Designing a minibinder against the sulfur reduction protein DsrE

The target is the sulfur reduction protein DsrE from Cytophagales, possibly a single domain of it.

Target sequence: MKFLLPFLLVASLSAFSQRQFPEIDSFGGVFPIPEAEQLVDPNKKYKVVFDITSAPKNQTTEMNPGFESVARFINLHGLAGVKKENLEIAVVIHFQATPTVLSDESFLTEYKEKNPNTEVINKLAENGVKFYVCGQSLRMRKLVDYKRNSNISVAHGAILALSHFQSLGYSLMTLH

Starting binder sequence: QMNKDQVENLAKELFPEPGTEAAKQFILDLYKKNGRITASDLRKVRRFAKKHGIKEDEDIMEDALMNL

Modelled complex:
């Protein structure tokens, strides 16, 4: 009996200290923080539009960190007790982030690599995230005629999409 | 506001041709001096490139100005 009690206590502490993926698996892992103040209402609806414009240094081989930040945001809300149906997430992709929207086939044609963003984009979309790409950036970067990831819609322009979602009560979050 | 990696990527995109290192360095120097790149800075880059006969990617410049 004495050996079982210390083991159960250690196992419980280890489970609470481990990185978790409450809503989005494999991306945006979060740690439980027992001392954290509760800053969300679990029964409230939260609407956020993410503005993603940056690219990592090796953008043809590295996932854009903006997508992992979106996953972490969702997982943080799950950790805090917000149900997934109470999160409404849109993502607007433009500028240097524009190539992330290509299908694996098109990305391979253009860059000789599988798109490093396909898995995270598809997983986020499967969990209700809506993706838009700036049509102006697609045109200026000569990507209009490439096959796009089917989970991504085209907006006339990024600022139009951003203003549209803000007019619907979405909070703007800019990722770098 | 662009970070360092975004500025380095922009320099490569604006000036993809060999022999354009002076224009790329001009962008990087503006970033080092100011800690940021503004639309005014990009117009300085355009003037620098024109003055030195360096060809820029005009569509990439327009995309960058559209986002600043």
């Amino acid at each position: 009996m004495k050996f079982l009690l210390p083991f159960l206590l250690v196992a419980s502490l280890s489970a609470f200290s481990q990185r978790q993926f409450p809503e989005i698996d494999s991306f945006g892992g979060v740690f439980p923080i027992p001392e954290a103040e509760q800053l969300v209402d679990p029964n409230k609806k939260y609407k956020v539009v993410f503005d993603i414009t940056s690219a990592p240094k090796n953008q043809t081989t590295e996932m854009n960190p903006g997508f992992e930040s979106v996953a972490r945001f969702i997982n943080l809300h799950g950790l805090a007790g917000v149900k997934k149906e109470n999160l409404e997430i849109a993502v607007v992709i433009h500028f240097q982030a524009t190539p992330t929207v290509l299908s694996d086939e098109s990305f391979l044609t253009e860059y000789k690599e599988k798109n490093p963003n396909t898995e995270v984009i598809n997983k986020l979309a499967e969990n209700g995230v809506k993706f838009y790409v700036c049509g102006q950036s697609l045109r200026m970067r000569k990507l209009v005629d490439y096959k796009r990831n089917s989970n991504i819609s085209v907006a006339h322009g990024a600022i139009l999409a951003l203003s549209h979602f803000q007019s619907l009560g979405y909070s703007l979050m800019t990722l770098h | 506001q662009m970070n360092k990696d975004q500025v380095e990527n922009l320099a490569k995109e604006l000036f993809p041709e060999p022999g354009t290192e002076a224009a790329k360095q001009f962008i990087l120097d503006l970033y080092k001096k100011n800690g940021r790149i503004t639309a005014s800075d990009l117009r300085k880059v355009r003037r620098f490139a024109k003055k030195h006969g360096i060809k820029e990617d005009e569509d990439i410049m327009e995309d960058a100005l559209m986002n600043l």

All structures and binding effects here are model predictions, and experiments might show something different.

The first swap, E to Q at position 13 in the binder's helix 1, renders the binder less potent at binding the target, as predicted against the starting design. E13 forms a salt bridge with the target's R141, and with Q13 the binder can no longer be placed on the target with confidence. Glutamine has nearly the size and shape of glutamate but no charge, which suggests that the negative charge is what counts opposite this arginine.

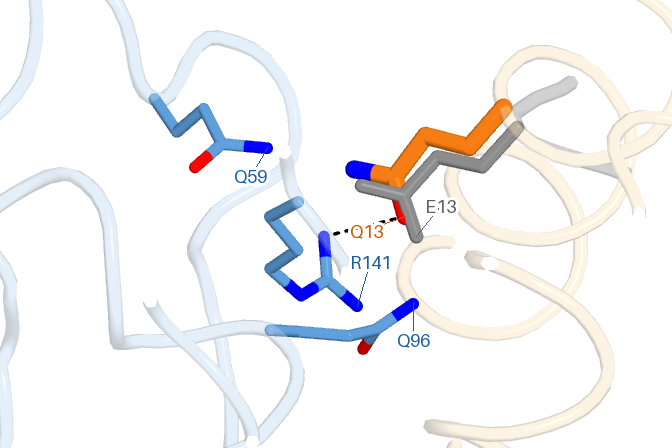
E to Q at binder position 13 near the target's Q59, Q96 and R141, with the old side chain gray, the new one orange and the target's residues blue. In every panel, a dashed line is a polar contact in that particular model; only those that persist from model to model count as bonds in the text.

The variant with N to A at position 3 behaves in the model as a binder equivalent to the starting design. Neither N3 nor A3, in the loop ahead of helix 1, keeps a lasting contact with the target, so trimming the side chain appears to cost nothing. The swap is not kept.

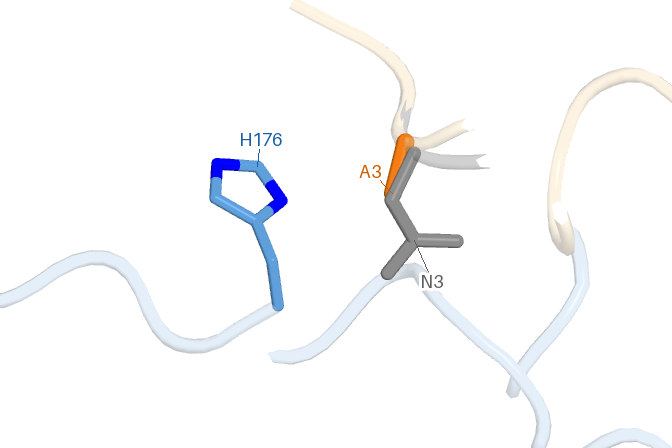
N to A at binder position 3, with the target's H176.

With D to Y at position 59, in helix 4, the computed affinity is on par with the starting design. Binder D59 rests against the target's M140 and forms a salt bridge with its K142. Y59 gives up the charge pair and lies against both residues. Either the salt bridge is worth little or the ring's packing makes up for it. D59 stays in place.

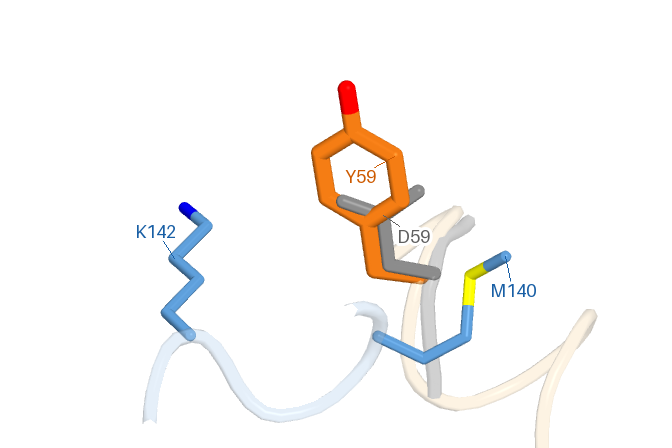
D to Y at binder position 59, with the target's M140 and K142.

Owing to L to F at position 10, in helix 1, the modelled complex weakens. Binder L10 only grazes the target's F95 and Q96, and the F10 variant has no reliable binding pose. Such light contact does little to explain the loss. Possibly the leucine's shape matters to how the binder's own helices fit together, and a rigid ring disturbs that fit.

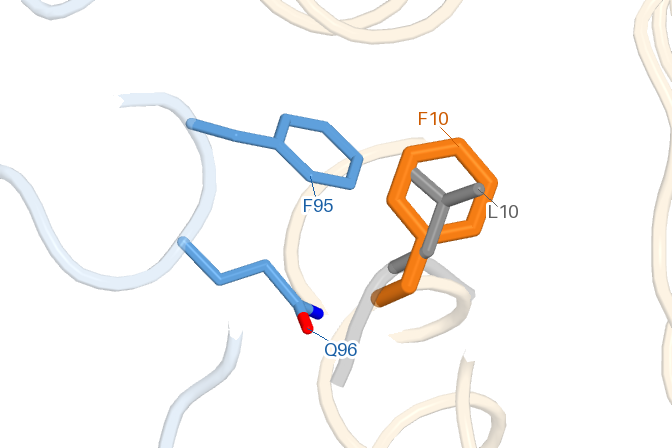
L to F at binder position 10, with the target's F95 and Q96.

After E to D at position 13, the predicted interface is plausibly as stable as before. Binder D13 is a methylene shorter than E13 but still forms the salt bridge with the target's R141. Set beside the glutamine variant, this suggests that the position depends more on charge than on exact reach. With nothing gained, E13 is retained.

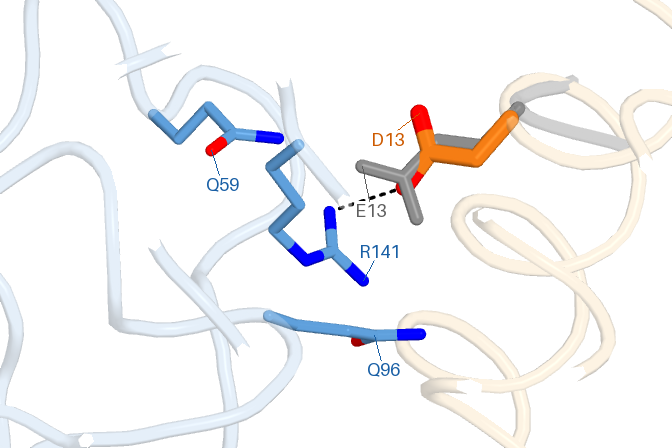
E to D at binder position 13, with the target's Q59, Q96 and R141.

Swapping E to D at position 8, in helix 1, leaves the binder's predicted potency essentially unchanged. Binder E8 brushes the target's K57, and the shorter D8 has no consistent contact. Although the charges are complementary, this glancing encounter seems to contribute little. The starting design remains the best design so far.

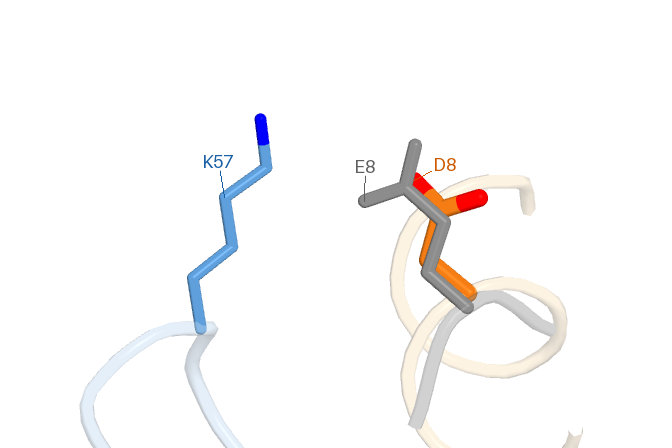
E to D at binder position 8, with the target's K57.

The variant with N to L at position 9, also in helix 1, behaves as a greatly improved binder in the prediction. Binder N9 skims the target's loop residues A55, P56, K57, Q59 and Q96 without settling against any of them. L9 packs against Q96, and binder E13 gains a hydrogen bond to that same glutamine.

A likely reading is that leucine covers the nonpolar stem of the target's Q96 while leaving its amide available for hydrogen bonding. Leucine also favors a helix more than asparagine does, which may steady this part of the binder. This variant becomes the best design so far, and L9 is carried forward.

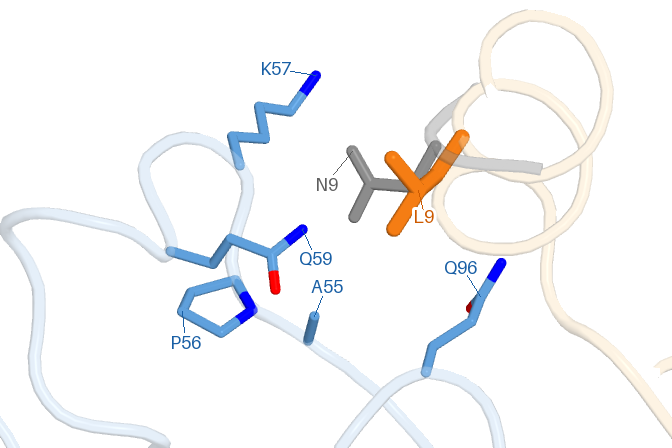
N to L at binder position 9, with the target's A55, P56, K57, Q59 and Q96.

With L to I at position 10, the computed affinity declines relative to the best design so far. In that design binder L10 just reaches the target's Q96, whereas I10 packs against the target's F95. The new contact looks useful and does not explain the decline. Since both phenylalanine and isoleucine fare worse here, the position probably needs leucine's particular shape, and being hydrophobic is not enough. L10 stays.

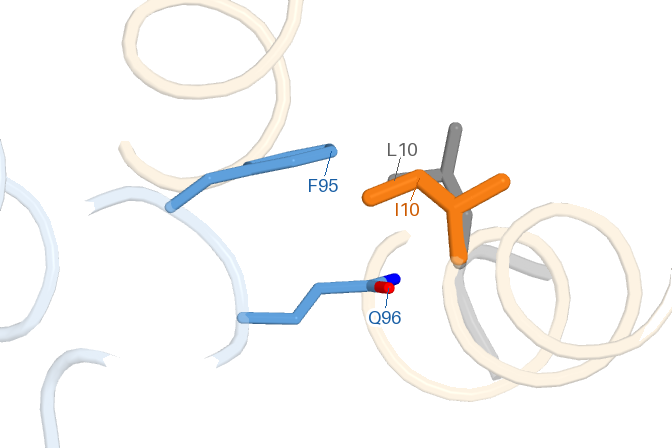
L to I at binder position 10, with the target's F95 and Q96.

Owing to E to I at position 13, the predicted complex weakens sharply. Binder E13 now has both a hydrogen bond to the target's Q96 and the salt bridge to its R141. Isoleucine can supply neither, and the variant finds no convincing placement on the target. Only the acidic side chains have held up at this position, which fits a need for a charged partner opposite the arginine. The swap is dropped.

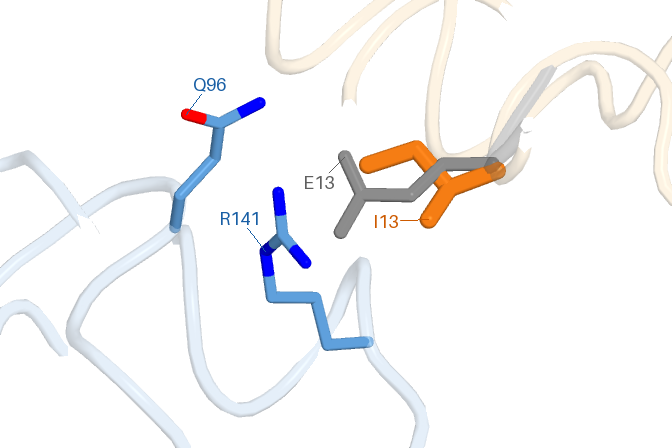
E to I at binder position 13, with the variant laid onto the earlier design's pose beside the target's Q96 and R141.

After M to Q at position 2, the modelled interface is plausibly less stable. Binder M2, in the opening loop, lies against the target's F95, while Q2 makes no lasting contact. The effect spreads along helix 1, where binder Q6 stops packing against the target's Q96 and binder E13 loses its hydrogen bond to it. Methionine's flexible, nonpolar side chain suits an aromatic ring, and it may anchor this end of the helix in a way that a polar amide cannot. M2 is retained.

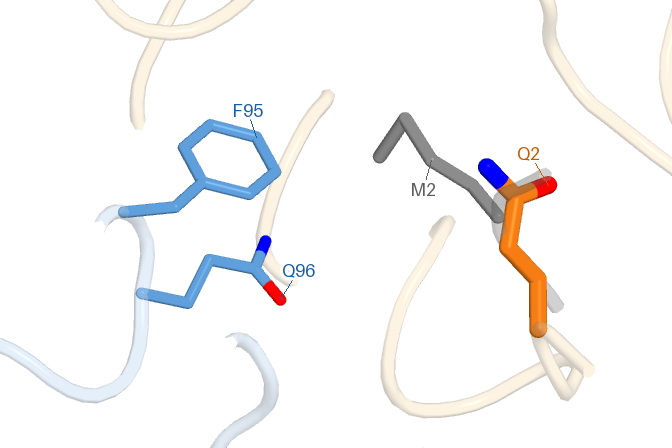
M to Q at binder position 2, with the target's F95 and Q96.

Swapping D to Y at position 63, in helix 4, renders the binder far less potent in the prediction. Binder D63 nestles against the target's F95, S137 and M140, hydrogen bonds to S137 and forms a salt bridge with R141. With Y63 there is no trustworthy pose. Tyrosine removes the charge and brings a large ring into a closely surrounded spot. Either could be responsible, and this swap cannot separate them. D63 stays.

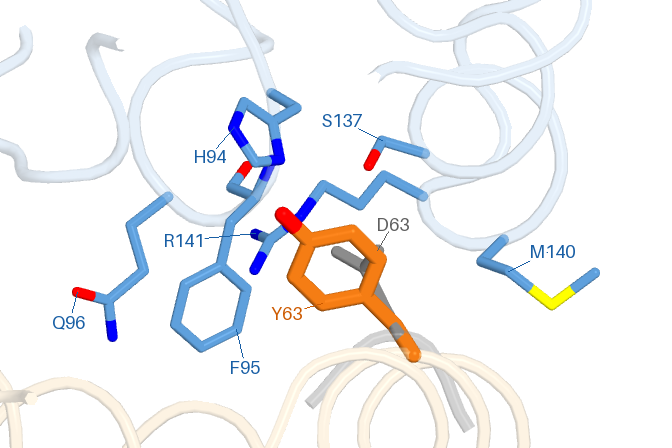
D to Y at binder position 63, with the variant laid onto the earlier design's pose beside the target's H94, F95, Q96, S137, M140 and R141.

The variant with I to V at position 60, in helix 4, behaves in the model as a compromised binder. Binder I60 packs against the target's R141, while the smaller V60 loses that contact and only brushes the target's M140. Elsewhere, binder L10 gains packing against the target's F95, and binder Q6 loses its packing against Q96. Isoleucine's extra carbon may be needed to reach the arginine and hold the binder at the same angle. The swap is not kept.

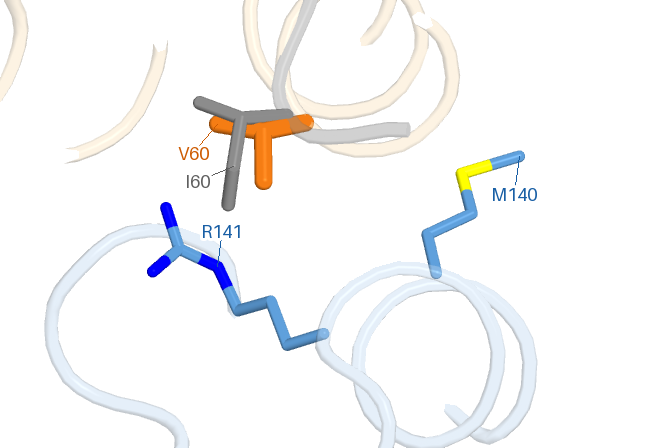
I to V at binder position 60, with the target's M140 and R141.

With D to I at position 59, the computed affinity falls far below that of the best design so far. Binder D59 has its packing against the target's M140 and its salt bridge to K142, whereas the I59 variant cannot be positioned with any certainty. Lost charge alone is an unlikely cause, because tyrosine was tolerated here in the starting design. Isoleucine branches right next to the backbone and may crowd its surroundings, though the contacts do not show this. The swap is dropped.

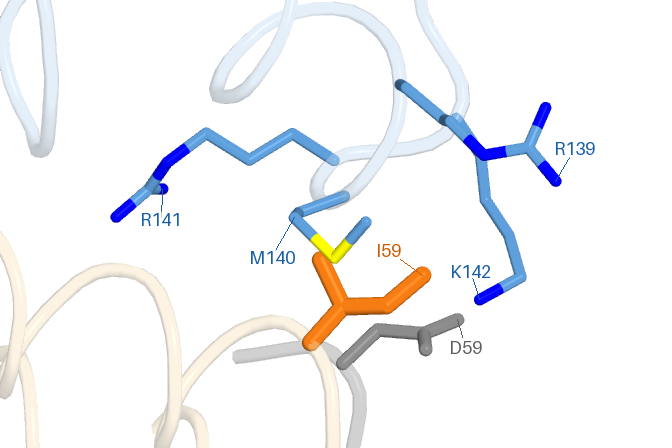
D to I at binder position 59, with the variant laid onto the earlier design's pose beside the target's R139, M140, R141 and K142.

Owing to N to Y at position 67, near the end of helix 4, the predicted complex strengthens. Binder N67 hydrogen bonds to the target's H94 and rests against its F95. Y67 gives up the hydrogen bond and packs against T53, H94 and F95, while binder L10 also comes to lie against F95. A broad ring suits a patch lined with histidine and phenylalanine, and the wider packing probably outweighs the lost bond. This is now the best design so far, carrying both L9 and Y67.

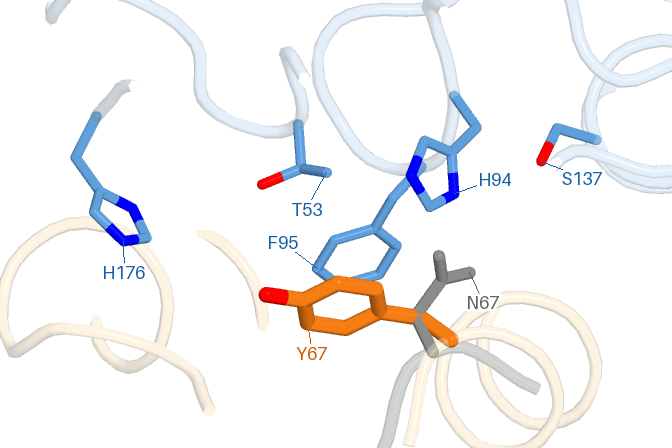
N to Y at binder position 67, with the target's T53, H94, F95, S137 and H176.

After D to G at position 59, the modelled interface is plausibly more stable. Binder G59 has only a faint contact with the target's M140, in place of the aspartate's packing there and its salt bridge to K142. Binder D63 adds packing against the target's R141, and binder L10 loses its packing against F95.

Removing the side chain may let helix 4 settle so that D63 meets the arginine more closely. That would fit crowding by the branched isoleucine, while tyrosine and aspartate, which branch farther out, are tolerated. The explanation is tentative, since glycine usually destabilizes a helix, but the salt bridge to the target's K142 appears dispensable. G59 joins L9 and Y67 in the best design so far.

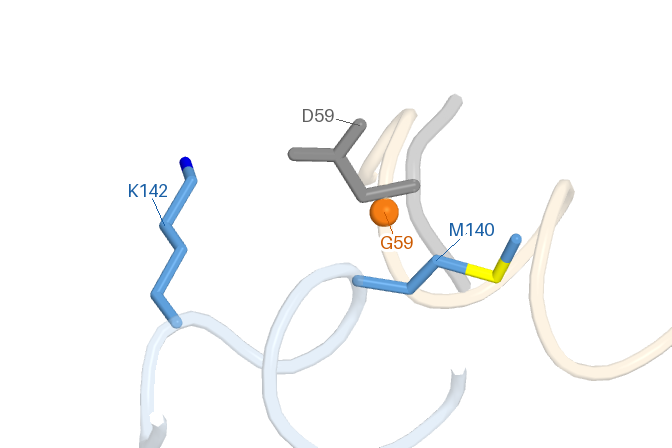
D to G at binder position 59, with the target's M140 and K142.

Swapping N to H at position 34, in helix 2, renders the binder neither more nor less potent in the prediction. Neither side chain engages the target in any lasting way, so the new ring has no evident partner. N34 is retained.

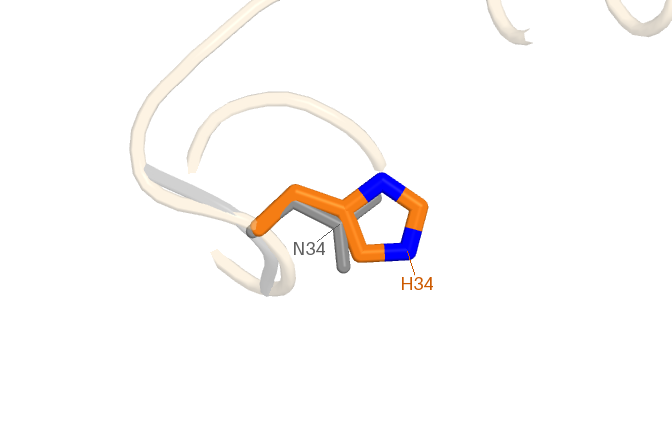
N to H at binder position 34, with no target residue close enough to be drawn.

The variant with K to E at position 50, in helix 3, behaves in the model much like the best design so far. Both K50 and E50 lie away from the target. Even a charge reversal makes little difference here, which suggests that the acids at binder positions 13 and 63 act through local pairing more than through overall charge. The swap is not kept.

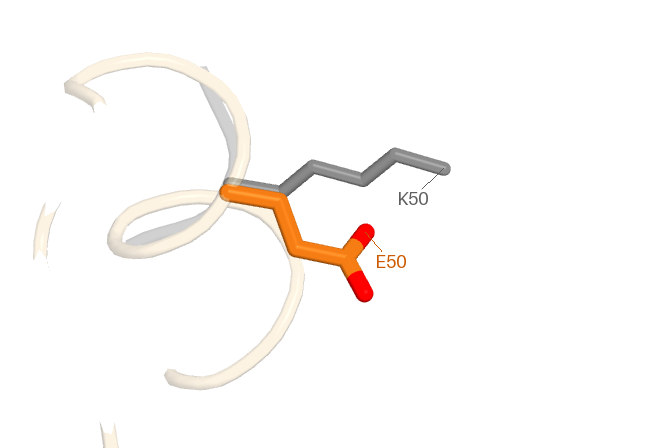
K to E at binder position 50, with no target residue close enough to be drawn.

With I to M at position 37, in the loop between helices 2 and 3, the computed affinity is level with the best design so far. One hydrophobic side chain replaces another, and neither holds a contact with the target. I37 stays.

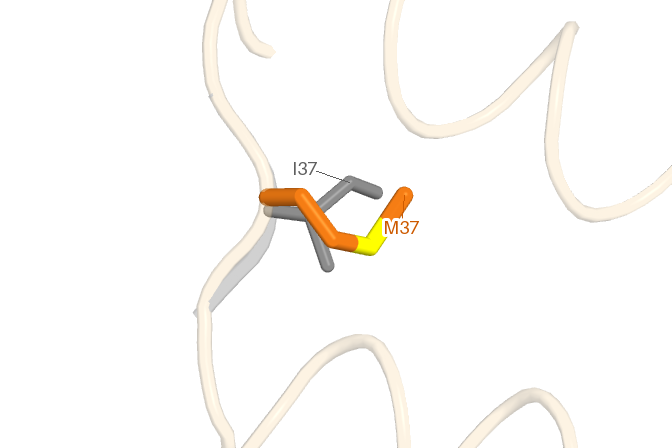
I to M at binder position 37, with no target residue close enough to be drawn.

The best design overall carries N to L at position 9, D to G at position 59 and N to Y at position 67. It is predicted to bind far better than the starting design, and its interface is modelled with confidence.

Final binder sequence: QMNKDQVELLAKELFPEPGTEAAKQFILDLYKKNGRITASDLRKVRRFAKKHGIKEDEGIMEDALMYL

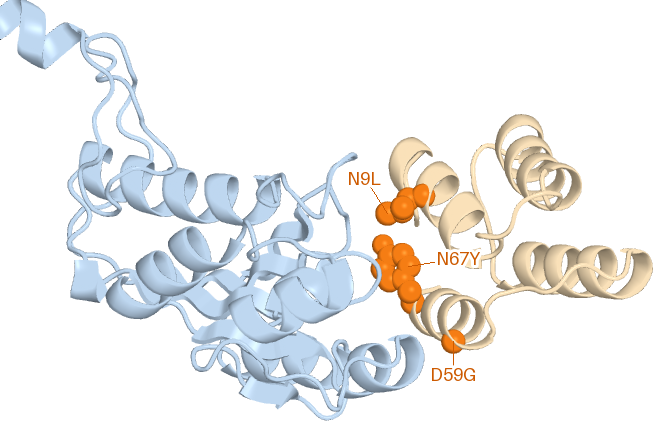
The whole final complex, with the target pale blue, the binder pale orange and the side chains that differ from the start shown as orange spheres.

The predictions favor a binder that uses helices 1 and 4 to surround the target's F95 and Q96 and to meet the helix bearing its S137, M140 and R141. Opposite R141 they favor acids: glutamate or aspartate at binder position 13, and aspartate at position 63, which also hydrogen bonds to the target's S137. Isoleucine at binder position 60 supports the same arginine.

Around the target's F95 and Q96 they favor nonpolar and aromatic packing, with methionine at binder position 2, leucine at 9 and tyrosine at 67, along with leucine at 10. Glycine does best of the residues tried at position 59. Binder Q6 hydrogen bonds to the target's T53 and Q96, and binder E62, A64 and M66 complete the packing against the target's F95, Q136 and M140, though none of these was varied.

The predictions argue against removing the charge at binder position 13, putting a bulky neutral ring at 63, making position 2 polar, shortening 60, reshaping the leucine at 10 or placing isoleucine at 59. The swaps tried at binder positions 3, 8, 34, 37 and 50, which have little or no contact with the target, offer no expected gain in binding.